# Designing a minibinder against a DUF3828 protein

A tryptophan on a helix, with acidic residues and glutamine-bearing loops nearby, is the most distinctive residue of this site. The target is a DUF3828 domain-containing protein from Aquibium, and the sequence shown may be one domain of it.

Target sequence: MKFVLAASLLFASAFAAQAGPAADAVAAFYKNPDVAFDADQRDRFVDPARALLDANDRLWEEQQEACIGFSFVIDGQDWDEDEIASTLELSESVQGDGAIVMARFSNFGETRTLEWTLERSGRAWRVADVMSLQGDWRLSELTCGG

Starting binder sequence: FEEALREVGINPAELPKFFRMQLRRLLPRLARRIAERARRGEDAEEEDREETLRALRRFLRAYRRFRREQRQ

The two are predicted to dock like this:
Amino acid sequence: MKFVLAASLLFASAFAAQAGPAADAVAAFYKNPDVAFDADQRDRFVDPARALLDANDRLWEEQQEACIGFSFVIDGQDWDEDEIASTLELSESVQGDGAIVMARFSNFGETRTLEWTLERSGRAWRVADVMSLQGDWRLSELTCGG
Amino acid sequence: FEEALREVGINPAELPKFFRMQLRRLLPRLARRIAERARRGEDAEEEDREETLRALRRFLRAYRRFRREQRQ
């Protein structure tokens, strides 16, 4: 059980006109999907996603191998940036220090629906997990055991 | 690195964006190791070339594996 509720009392998360700060954290990845793999940006993640990404980096650095063979941001290995940007819809559901952000978009004419699970840590929402409806995967379930 | 890429059979422009990113993360790392050897006064040109080729071949094996897995 996490007792970070005291830290969450400092946030002003109510946005009258927009999806909100959890959705904003997810939207950043759709502006530049490569950020999800940038070790300098790793504080955007918490466990279990952070641990998987760190393990993936170690395999890459040491052996030119990896556990993650696709971009989990767009559920694929390639993408049409303009199509994703023009079709992206984000919806946010916040409960306490947790949030679910649903991302829906089209890529190469195929609909993708991703569930982003976030936790508030300090003043920032950070990604704990990602799941794809169409891809039938969950980031936390991928293994780096080779 | 352009000669090593040709030797291994990698054309970066033909890679999907995800793998182009992965290659882009690999090459500066190799360059730093080569520069470190040069600063120590080592004449290691053949070793540097062979290390580069090994790394690119490993990259290519991972790429082919993930392409097969996505096509399943």
């Amino acid at each position: 059980m996490k007792f970070v509720l005291a830290a969450s009392l400092l946030f002003a998360s109510a946005f009258a006109a927009q999806a909100g700060p959890a959705a904003d954290a997810v939207a950043a990845f759709y502006k530049n999907p490569d950020v999800a793999f940038d070790a300098d940006q790793r504080d955007r993640f918490v466990d279990p996603a952070r641990a998987l990404l760190d393990a993936n980096d170690r395999l890459w650095e040491e052996q030119q191998e990896a556990c993650i063979g696709f971009s989990f941001v767009i559920d694929g290995q390639d993408w049409d940036e303009d199509e994703i940007a023009s079709t992206l819809e984000l919806s946010e559901s916040v409960q306490g220090d947790g949030a679910i952000v649903m991302a829906r978009f089209s890529n190469f004419g195929e609909t993708r629906t991703l569930e982003w699970t976030l936790e508030r840590s300090g003043r920032a929402w950070r990604v704990a997990d990602v799941m794809s409806l169409q891809g039938d995967w969950r980031l936390s379930e991928l293994t780096c055991g080779g | 690195f352009e000669e090593a890429l040709r030797e291994v059979g990698i054309n970066p422009a033909e890679l999907p964006k995800f793998f182009r990113m992965q290659l882009r993360r690999l090459l500066p790392r190799l360059a730093r190791r080569i520069a470190e050897r040069a600063r120590r006064g080592e004449d290691a040109e053949e070793e540097d070339r062979e290390e580069t080729l090994r790394a690119l071949r490993r990259f290519l094996r991972a790429y082919r594996r993930f392409r097969r897995e996505q096509r399943q």

The tryptophan is target Trp60, and the helical binder meets it with Gln22, Leu26 and Phe59. Binder residues 16 to 19 lie against the target loop around Gln77, while several binder arginines pair with acidic side chains. All structures here are computed models of the complex, and all binding outcomes are predictions drawn from them, not measurements.

## 1. Positions 58 and 65

Changing binder arginine 58 to glutamate and arginine 65 to leucine gives a much lower predicted affinity than the starting design. On helix 3, Arg58 hydrogen-bonds to target Gln64, and Arg65 engages target Glu65 and the backbone of target Ala66. Neither replacement holds a steady contact, and the more negative binder probably suits this acidic surface poorly. The starting design stays.

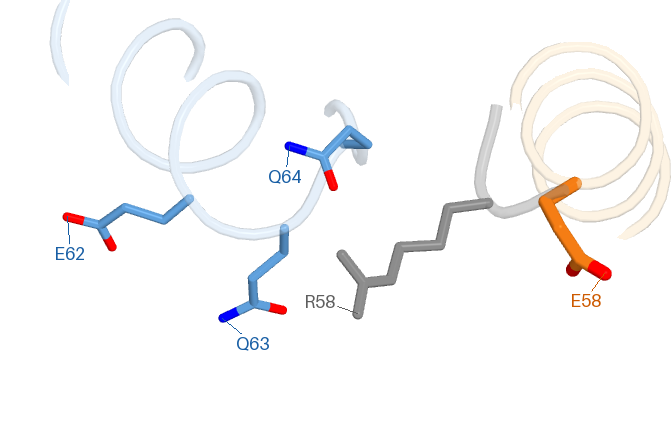
Arginine 58 to glutamate near target Glu62, Gln63 and Gln64, with the old side chain gray, the new one orange and target residues blue. Each close-up shows one of several predicted models, with close polar atoms joined by dashes; the text goes by what most predictions agree on, which may be fewer bonds.

## 2. Positions 22 and 71

With glutamine 22 to methionine and arginine 71 to proline, the binder is predicted to bind more tightly. Both residues at position 22, on helix 2, rest against target Trp60, but nonpolar methionine plausibly suits the indole ring better. Loop position 71 has no lasting contact either way, though it may contribute. Both substitutions are carried forward.

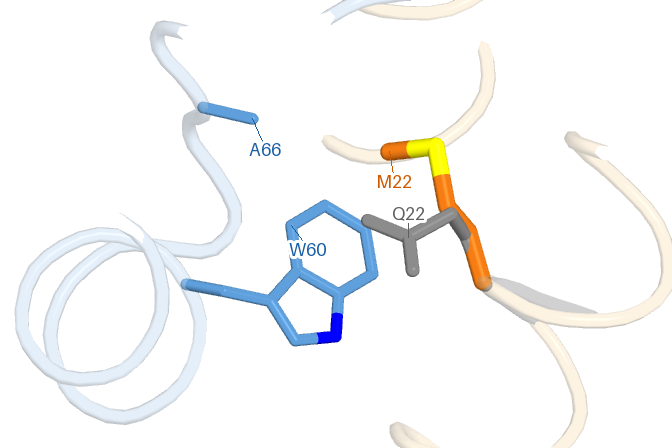
Glutamine 22 to methionine beside target Trp60 and Ala66.

## 3. Positions 19 and 32

This candidate changes phenylalanine 19 to leucine and arginine 32 to leucine, and is predicted to bind much more weakly than the best design so far. Binder Phe19 lies against target Gln77, which leucine only grazes, and the backbone hydrogen bond from binder Phe66 to that glutamine disappears. Position 32 stays off the target, so poorer packing around Gln77 is the likelier cause. Neither substitution is kept.

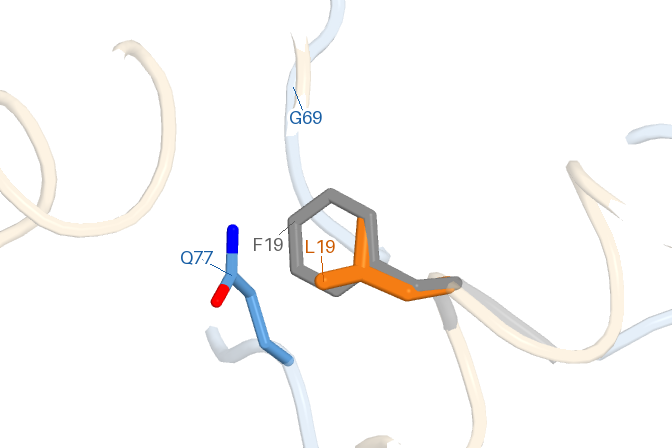
Phenylalanine 19 to leucine beside target Gly69 and Gln77.

## 4. Positions 16, 29, 59 and 66

Next come proline 16 to isoleucine, arginine 29 to histidine, phenylalanine 59 to tyrosine and phenylalanine 66 to tyrosine. Predicted affinity is far lower. The original binder residues span the site, touching target Asp78, Glu61, Trp60 and Gly69 respectively, among others. The candidate cannot be placed reliably on the target, so contacts cannot assign the blame, and it is dropped.

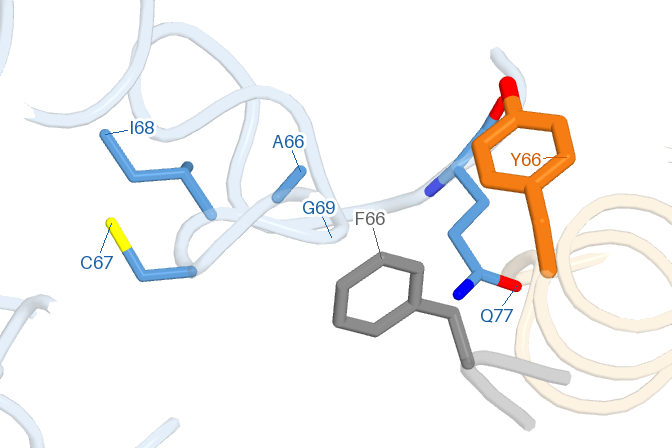
Phenylalanine 66 to tyrosine, overlaid on the earlier design's pose, near target Ala66, Ile68, Gly69 and Gln77.

## 5. Positions 25 and 29

On binder helix 2, arginine 25 to lysine and arginine 29 to isoleucine together raise predicted affinity. Lys25 keeps the salt bridge to target Asp57 and adds a hydrogen bond to the backbone of target Phe37. Ile29 gives up a salt bridge but lies against target Trp60 and Glu61, while binder Arg32 takes over the pairing with Glu61. The pair may thus add nonpolar contact without sacrificing charge pairing, and both are kept.

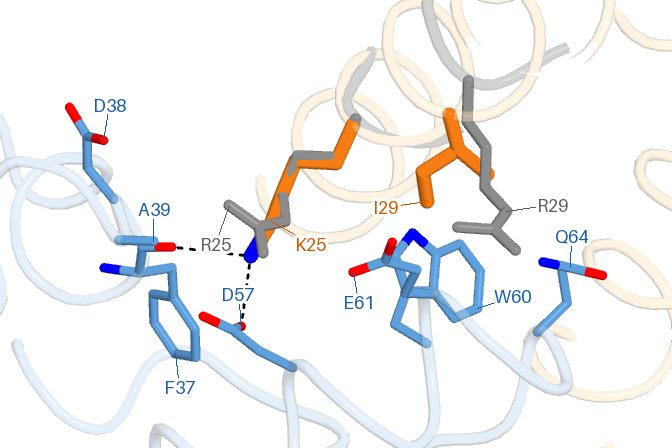
Arginine 25 to lysine and arginine 29 to isoleucine among target Phe37, Asp57, Trp60 and Glu61.

## 6. Positions 26 and 67

A candidate with leucine 26 to isoleucine and arginine 67 to isoleucine is predicted to bind more weakly. Binder Leu26 touches target Trp60 and Gln64, whereas isoleucine, branched nearer the backbone, reaches only Trp60. Target Gln77 also loses hydrogen bonds to binder Arg67 and the Phe66 backbone. Either substitution could be responsible, and neither is adopted.

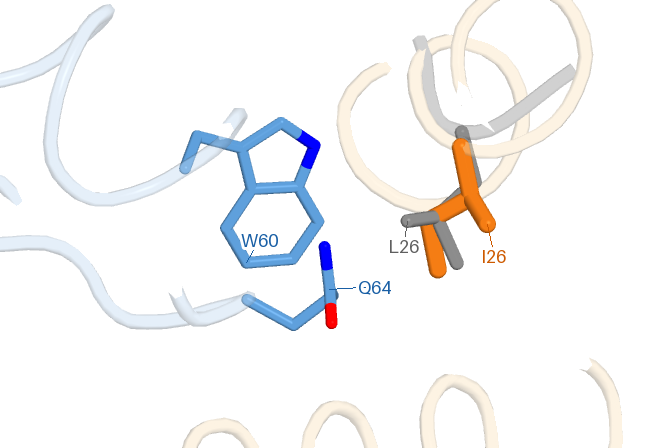
Leucine 26 to isoleucine beside target Trp60 and Gln64.

## 7. Positions 16 and 55

After proline 16 to arginine and alanine 55 to proline, predicted affinity is much lower. Binder Pro16 sits against target Gln77 and Asp78, and binder Ala55 against target Gln64, but the candidate has no trustworthy placement. Proline may distort helix 3, and removing it at position 16 may loosen the loop. The best design so far stands.

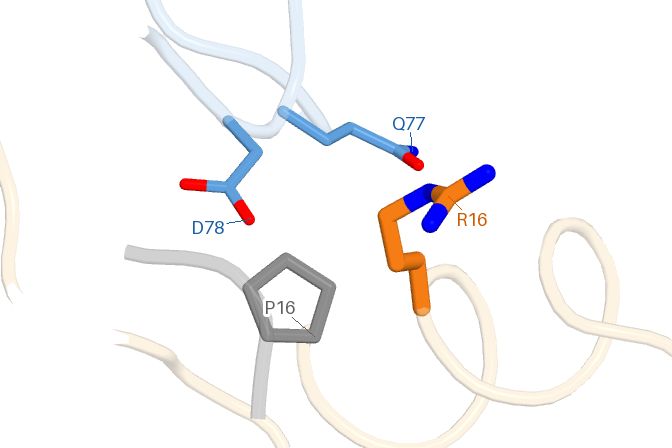
Proline 16 to arginine, overlaid on the earlier design's pose, near target Gln77 and Asp78.

## 8. Positions 16 and 59

Here proline 16 to arginine accompanies phenylalanine 59 to leucine, and the binder is predicted to bind far more weakly. The ring that rests on target Trp60 is removed, though the modelled arrangement is too uncertain to show new contacts. Arg16 is a suspect shared with candidate 7, but neither candidate isolates it. Both substitutions are discarded.

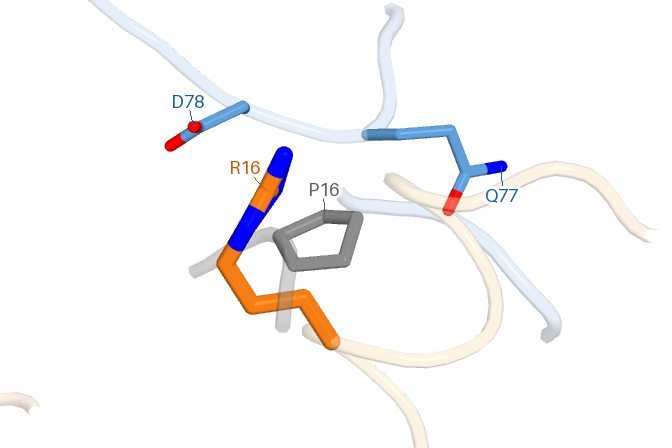
Proline 16 to arginine with target Gln77 and Asp78.

## 9. Positions 67 and 72

Arginine 67 to methionine with glutamine 72 to tryptophan lowers predicted affinity. At the binder's tail, Gln72 only brushes target Arg112, while Trp72 settles against target Phe70. However, target Gln77 loses its hydrogen bonds to binder Arg67 and the Phe66 backbone, as in candidate 6. The new aromatic contact apparently fails to compensate, and the pair is set aside.

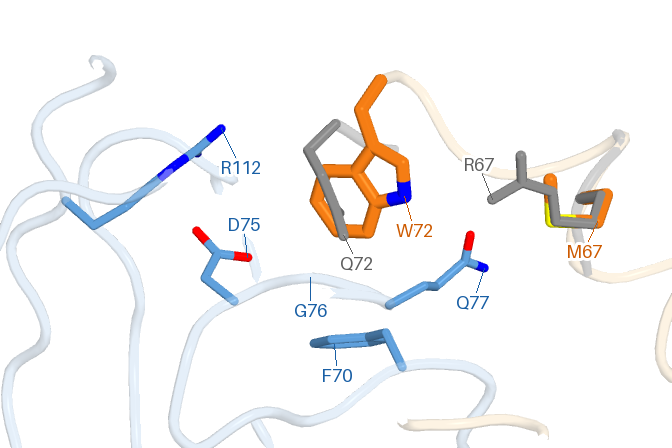
Glutamine 72 to tryptophan and arginine 67 to methionine near target Phe70, Gln77 and Arg112.

## 10. Positions 18 and 22

With phenylalanine 18 to serine and methionine 22 to tyrosine, the candidate is predicted to bind more weakly. Binder Ser18 keeps the backbone pairing with target Gln77 but loses the ring's contacts with target Phe37, Gly69 and Ser71. Binder Tyr22 stays on target Trp60 and adds hydrogen bonds to target Asn56 and the Ile68 backbone. Lost aromatic packing may outweigh these polar gains. Neither substitution is kept.

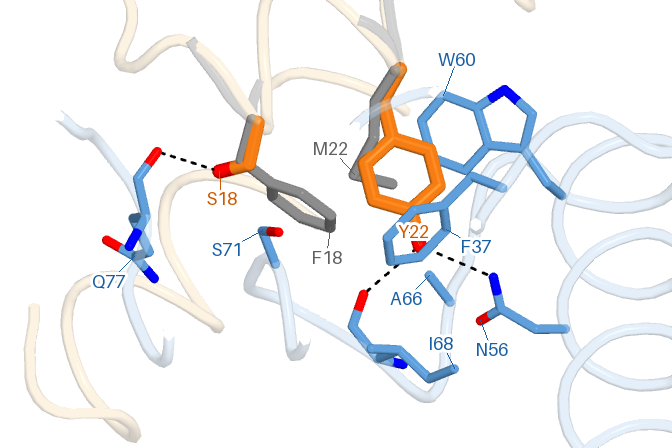
Phenylalanine 18 to serine and methionine 22 to tyrosine among target Phe37, Asn56, Trp60 and Gln77.

## 11. Positions 24 and 66

Arginine 24 to phenylalanine and phenylalanine 66 to histidine leave predicted affinity about the same. Binder position 24 loses its salt bridge to target Asp34. Binder His66 trades some packing for a hydrogen bond to the backbone of target Ala66, and keeps its own backbone bond to target Gln77. Neither original side chain seems essential, although opposing effects could cancel. The best design so far is unchanged.

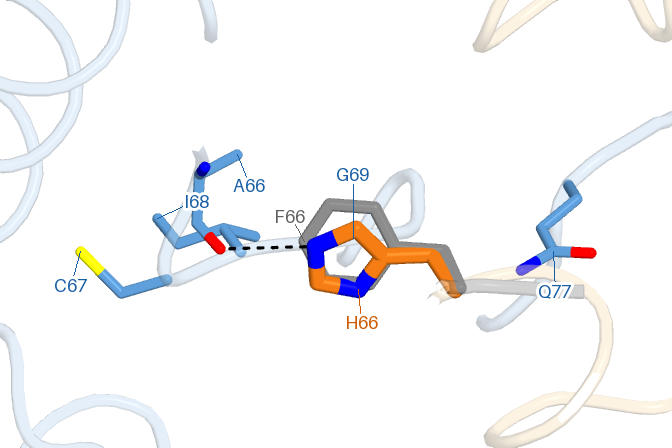
Phenylalanine 66 to histidine near target Ala66, Gly69 and Gln77.

## 12. Positions 55 and 62

Binder helix 3 receives alanine 55 to arginine and alanine 62 to phenylalanine, and predicted affinity is higher. Arg55 keeps the contact with target Gln64 and hydrogen-bonds to the backbone of target Glu61. Where Ala62 hardly reaches target Gln64, Phe62 lies against target Trp60 and Ala66, probably filling spare room. The gain comes even though binder Arg67 loses its bond to target Gln77. Either substitution may account for it, and both go forward.

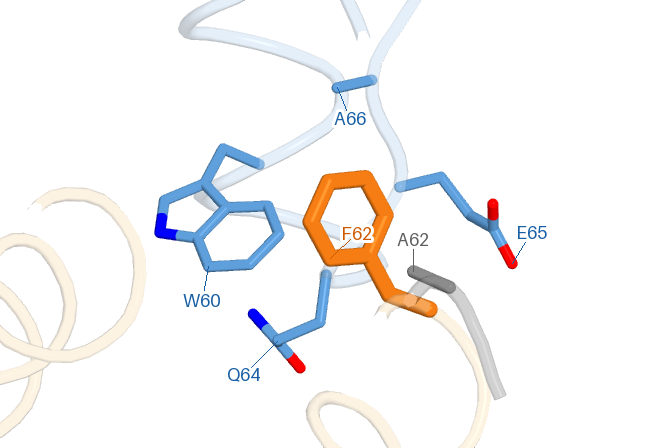
Alanine 62 to phenylalanine beside target Trp60, Gln64 and Ala66.

## 13. Positions 28, 40, 51 and 66

This candidate combines proline 28 to glutamate, arginine 40 to alanine, glutamate 51 to aspartate and phenylalanine 66 to alanine. It is predicted to bind more tightly. The first three positions make no stable target contact before or after. Binder Ala66 loses the ring's contact with target Gly69 but retains the backbone bond to target Gln77.

Elsewhere, binder Arg33 pairs with target Glu61, binder Arg55 hydrogen-bonds to target Gln64, and binder Gln70 meets target Phe70. Removing a proline from helix 2 might help the binder settle, but no substitution is isolated. All four are kept.

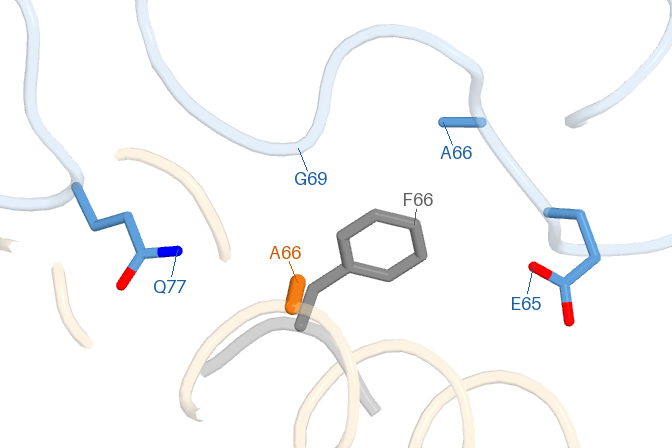
Phenylalanine 66 to alanine near target Ala66, Gly69 and Gln77.

## 14. Positions 22 and 59

Methionine 22 to valine and phenylalanine 59 to asparagine make predicted affinity far lower. Binder Val22 still touches target Trp60 but lacks Met22's backbone hydrogen bond to it. Binder Asn59 leaves the indole and bonds to the backbone of target Gln64, and salt bridges to target Asp57 and Glu61 vanish. Thinner nonpolar cover on the tryptophan is a likely cause. The candidate is dropped.

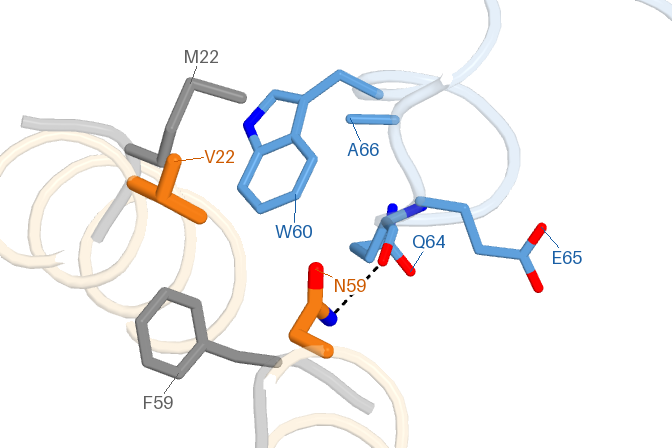
Phenylalanine 59 to asparagine and methionine 22 to valine around target Trp60 and Gln64.

## 15. Positions 25, 55, 62 and 70

The substitutions are lysine 25 to alanine, arginine 55 to alanine, phenylalanine 62 to leucine and glutamine 70 to glycine. This binder is predicted to bind much more weakly. Its Ala25 loses the bonds to target Asp57 and Phe37, its Ala55 the hydrogen bond to target Gln64, and its Gly70 the contact with target Phe70. Binder Leu62 still reaches target Trp60, so the other losses may matter more. None is retained.

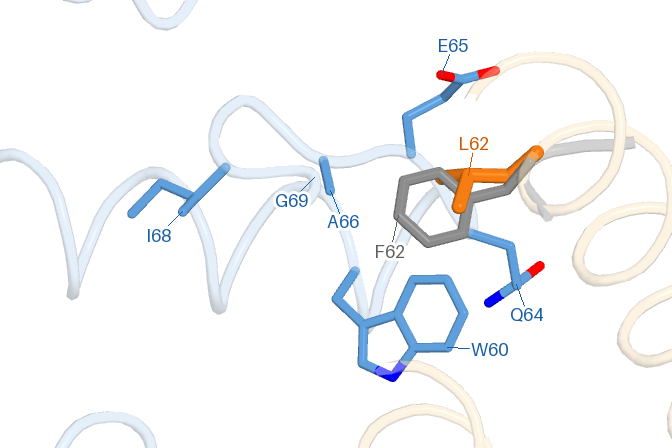
Phenylalanine 62 to leucine beside target Trp60, Glu65 and Ala66.

## 16. Positions 19 and 21

For phenylalanine 19 to asparagine with methionine 21 to tyrosine, predicted affinity is lower. Binder Tyr21 touches target Asp34 and Phe37, as methionine does. Binder Asn19 scarcely reaches target Gln77, which also loses its bond to the backbone of binder Ala66. The echo of candidate 3 suggests that the Phe19 ring helps position this glutamine. The best design so far remains.

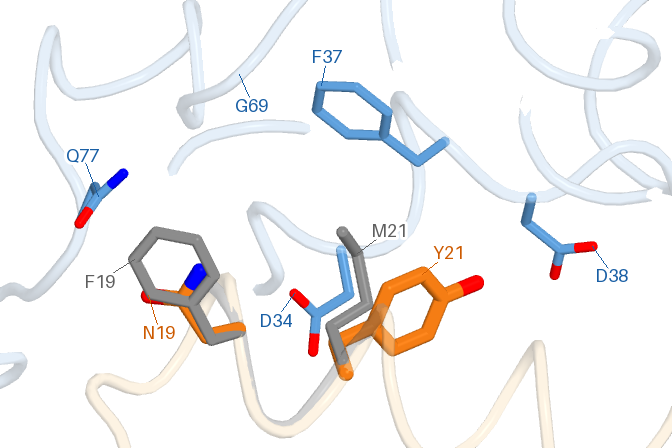
Methionine 21 to tyrosine and phenylalanine 19 to asparagine near target Asp34, Phe37 and Gln77.

## 17. Positions 22 and 55

Carrying methionine 22 to valine and arginine 55 to leucine, the candidate is predicted to bind more weakly. The new residues still touch target Trp60 and Gln64 respectively, but each loses a hydrogen bond there. Binder Phe59 also slips off target Trp60, and binder Arg33 parts from target Glu61. The shorter side chains may fit this surface less well, and neither is kept.

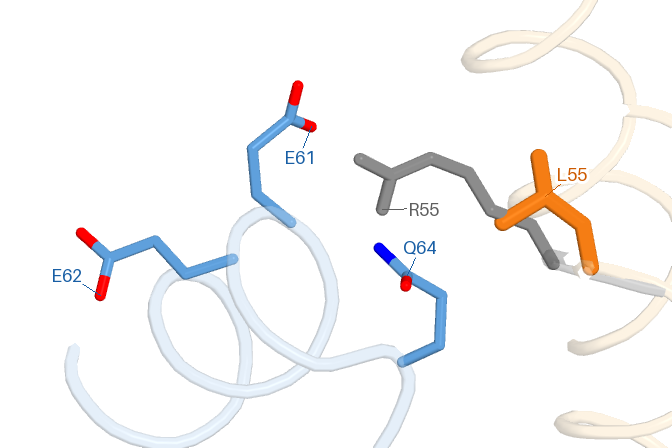
Arginine 55 to leucine near target Glu61, Glu62 and Gln64.

## The resulting design

Candidate 13 is the overall best, combining its substitutions with those of candidates 2, 5 and 12. It is predicted to bind far more tightly than the starting design, and its interface is modelled with confidence.

Final binder sequence: FEEALREVGINPAELPKFFRMMLRKLLEILARRIAERARAGEDAEEEDREDTLRRLRRFLRFYRRARREQPQ

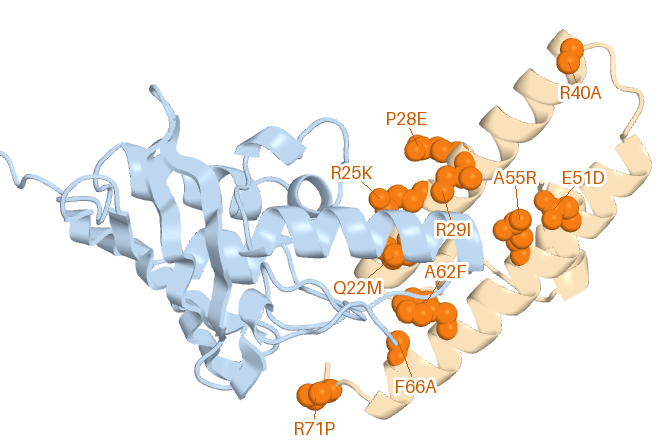
The whole final complex, with the target pale blue, the binder pale orange and side chains that differ from the start as orange spheres.

## What this target wants from a binder

Every candidate changes several residues, so preferences at single positions are inferences. Around target Trp60, the predictions favor generous nonpolar cover from binder Met22, Leu26, Phe59 and Phe62. At the target loop bearing Gln77, they favor binder Pro16 and aromatic rings at positions 18 and 19, beside the unvaried Lys17 that pairs with target Asp78. Binder position 66 can be small, but every candidate seen to lose its backbone bond to target Gln77 has lower predicted affinity.

Along the acidic rim, the predictions favor long, positive binder side chains: Lys25 for target Asp57, Arg33 for target Glu61, Arg55 and Arg58 for target Gln64, and Arg65 for target Glu65. Some salt bridges, such as those from binder positions 24 and 29, appear replaceable. The predictions argue against stripping several rim charges at once, shrinking the rings at binder positions 18, 19 and 59, using valine at 22, replacing Pro16, or putting proline into helix 3.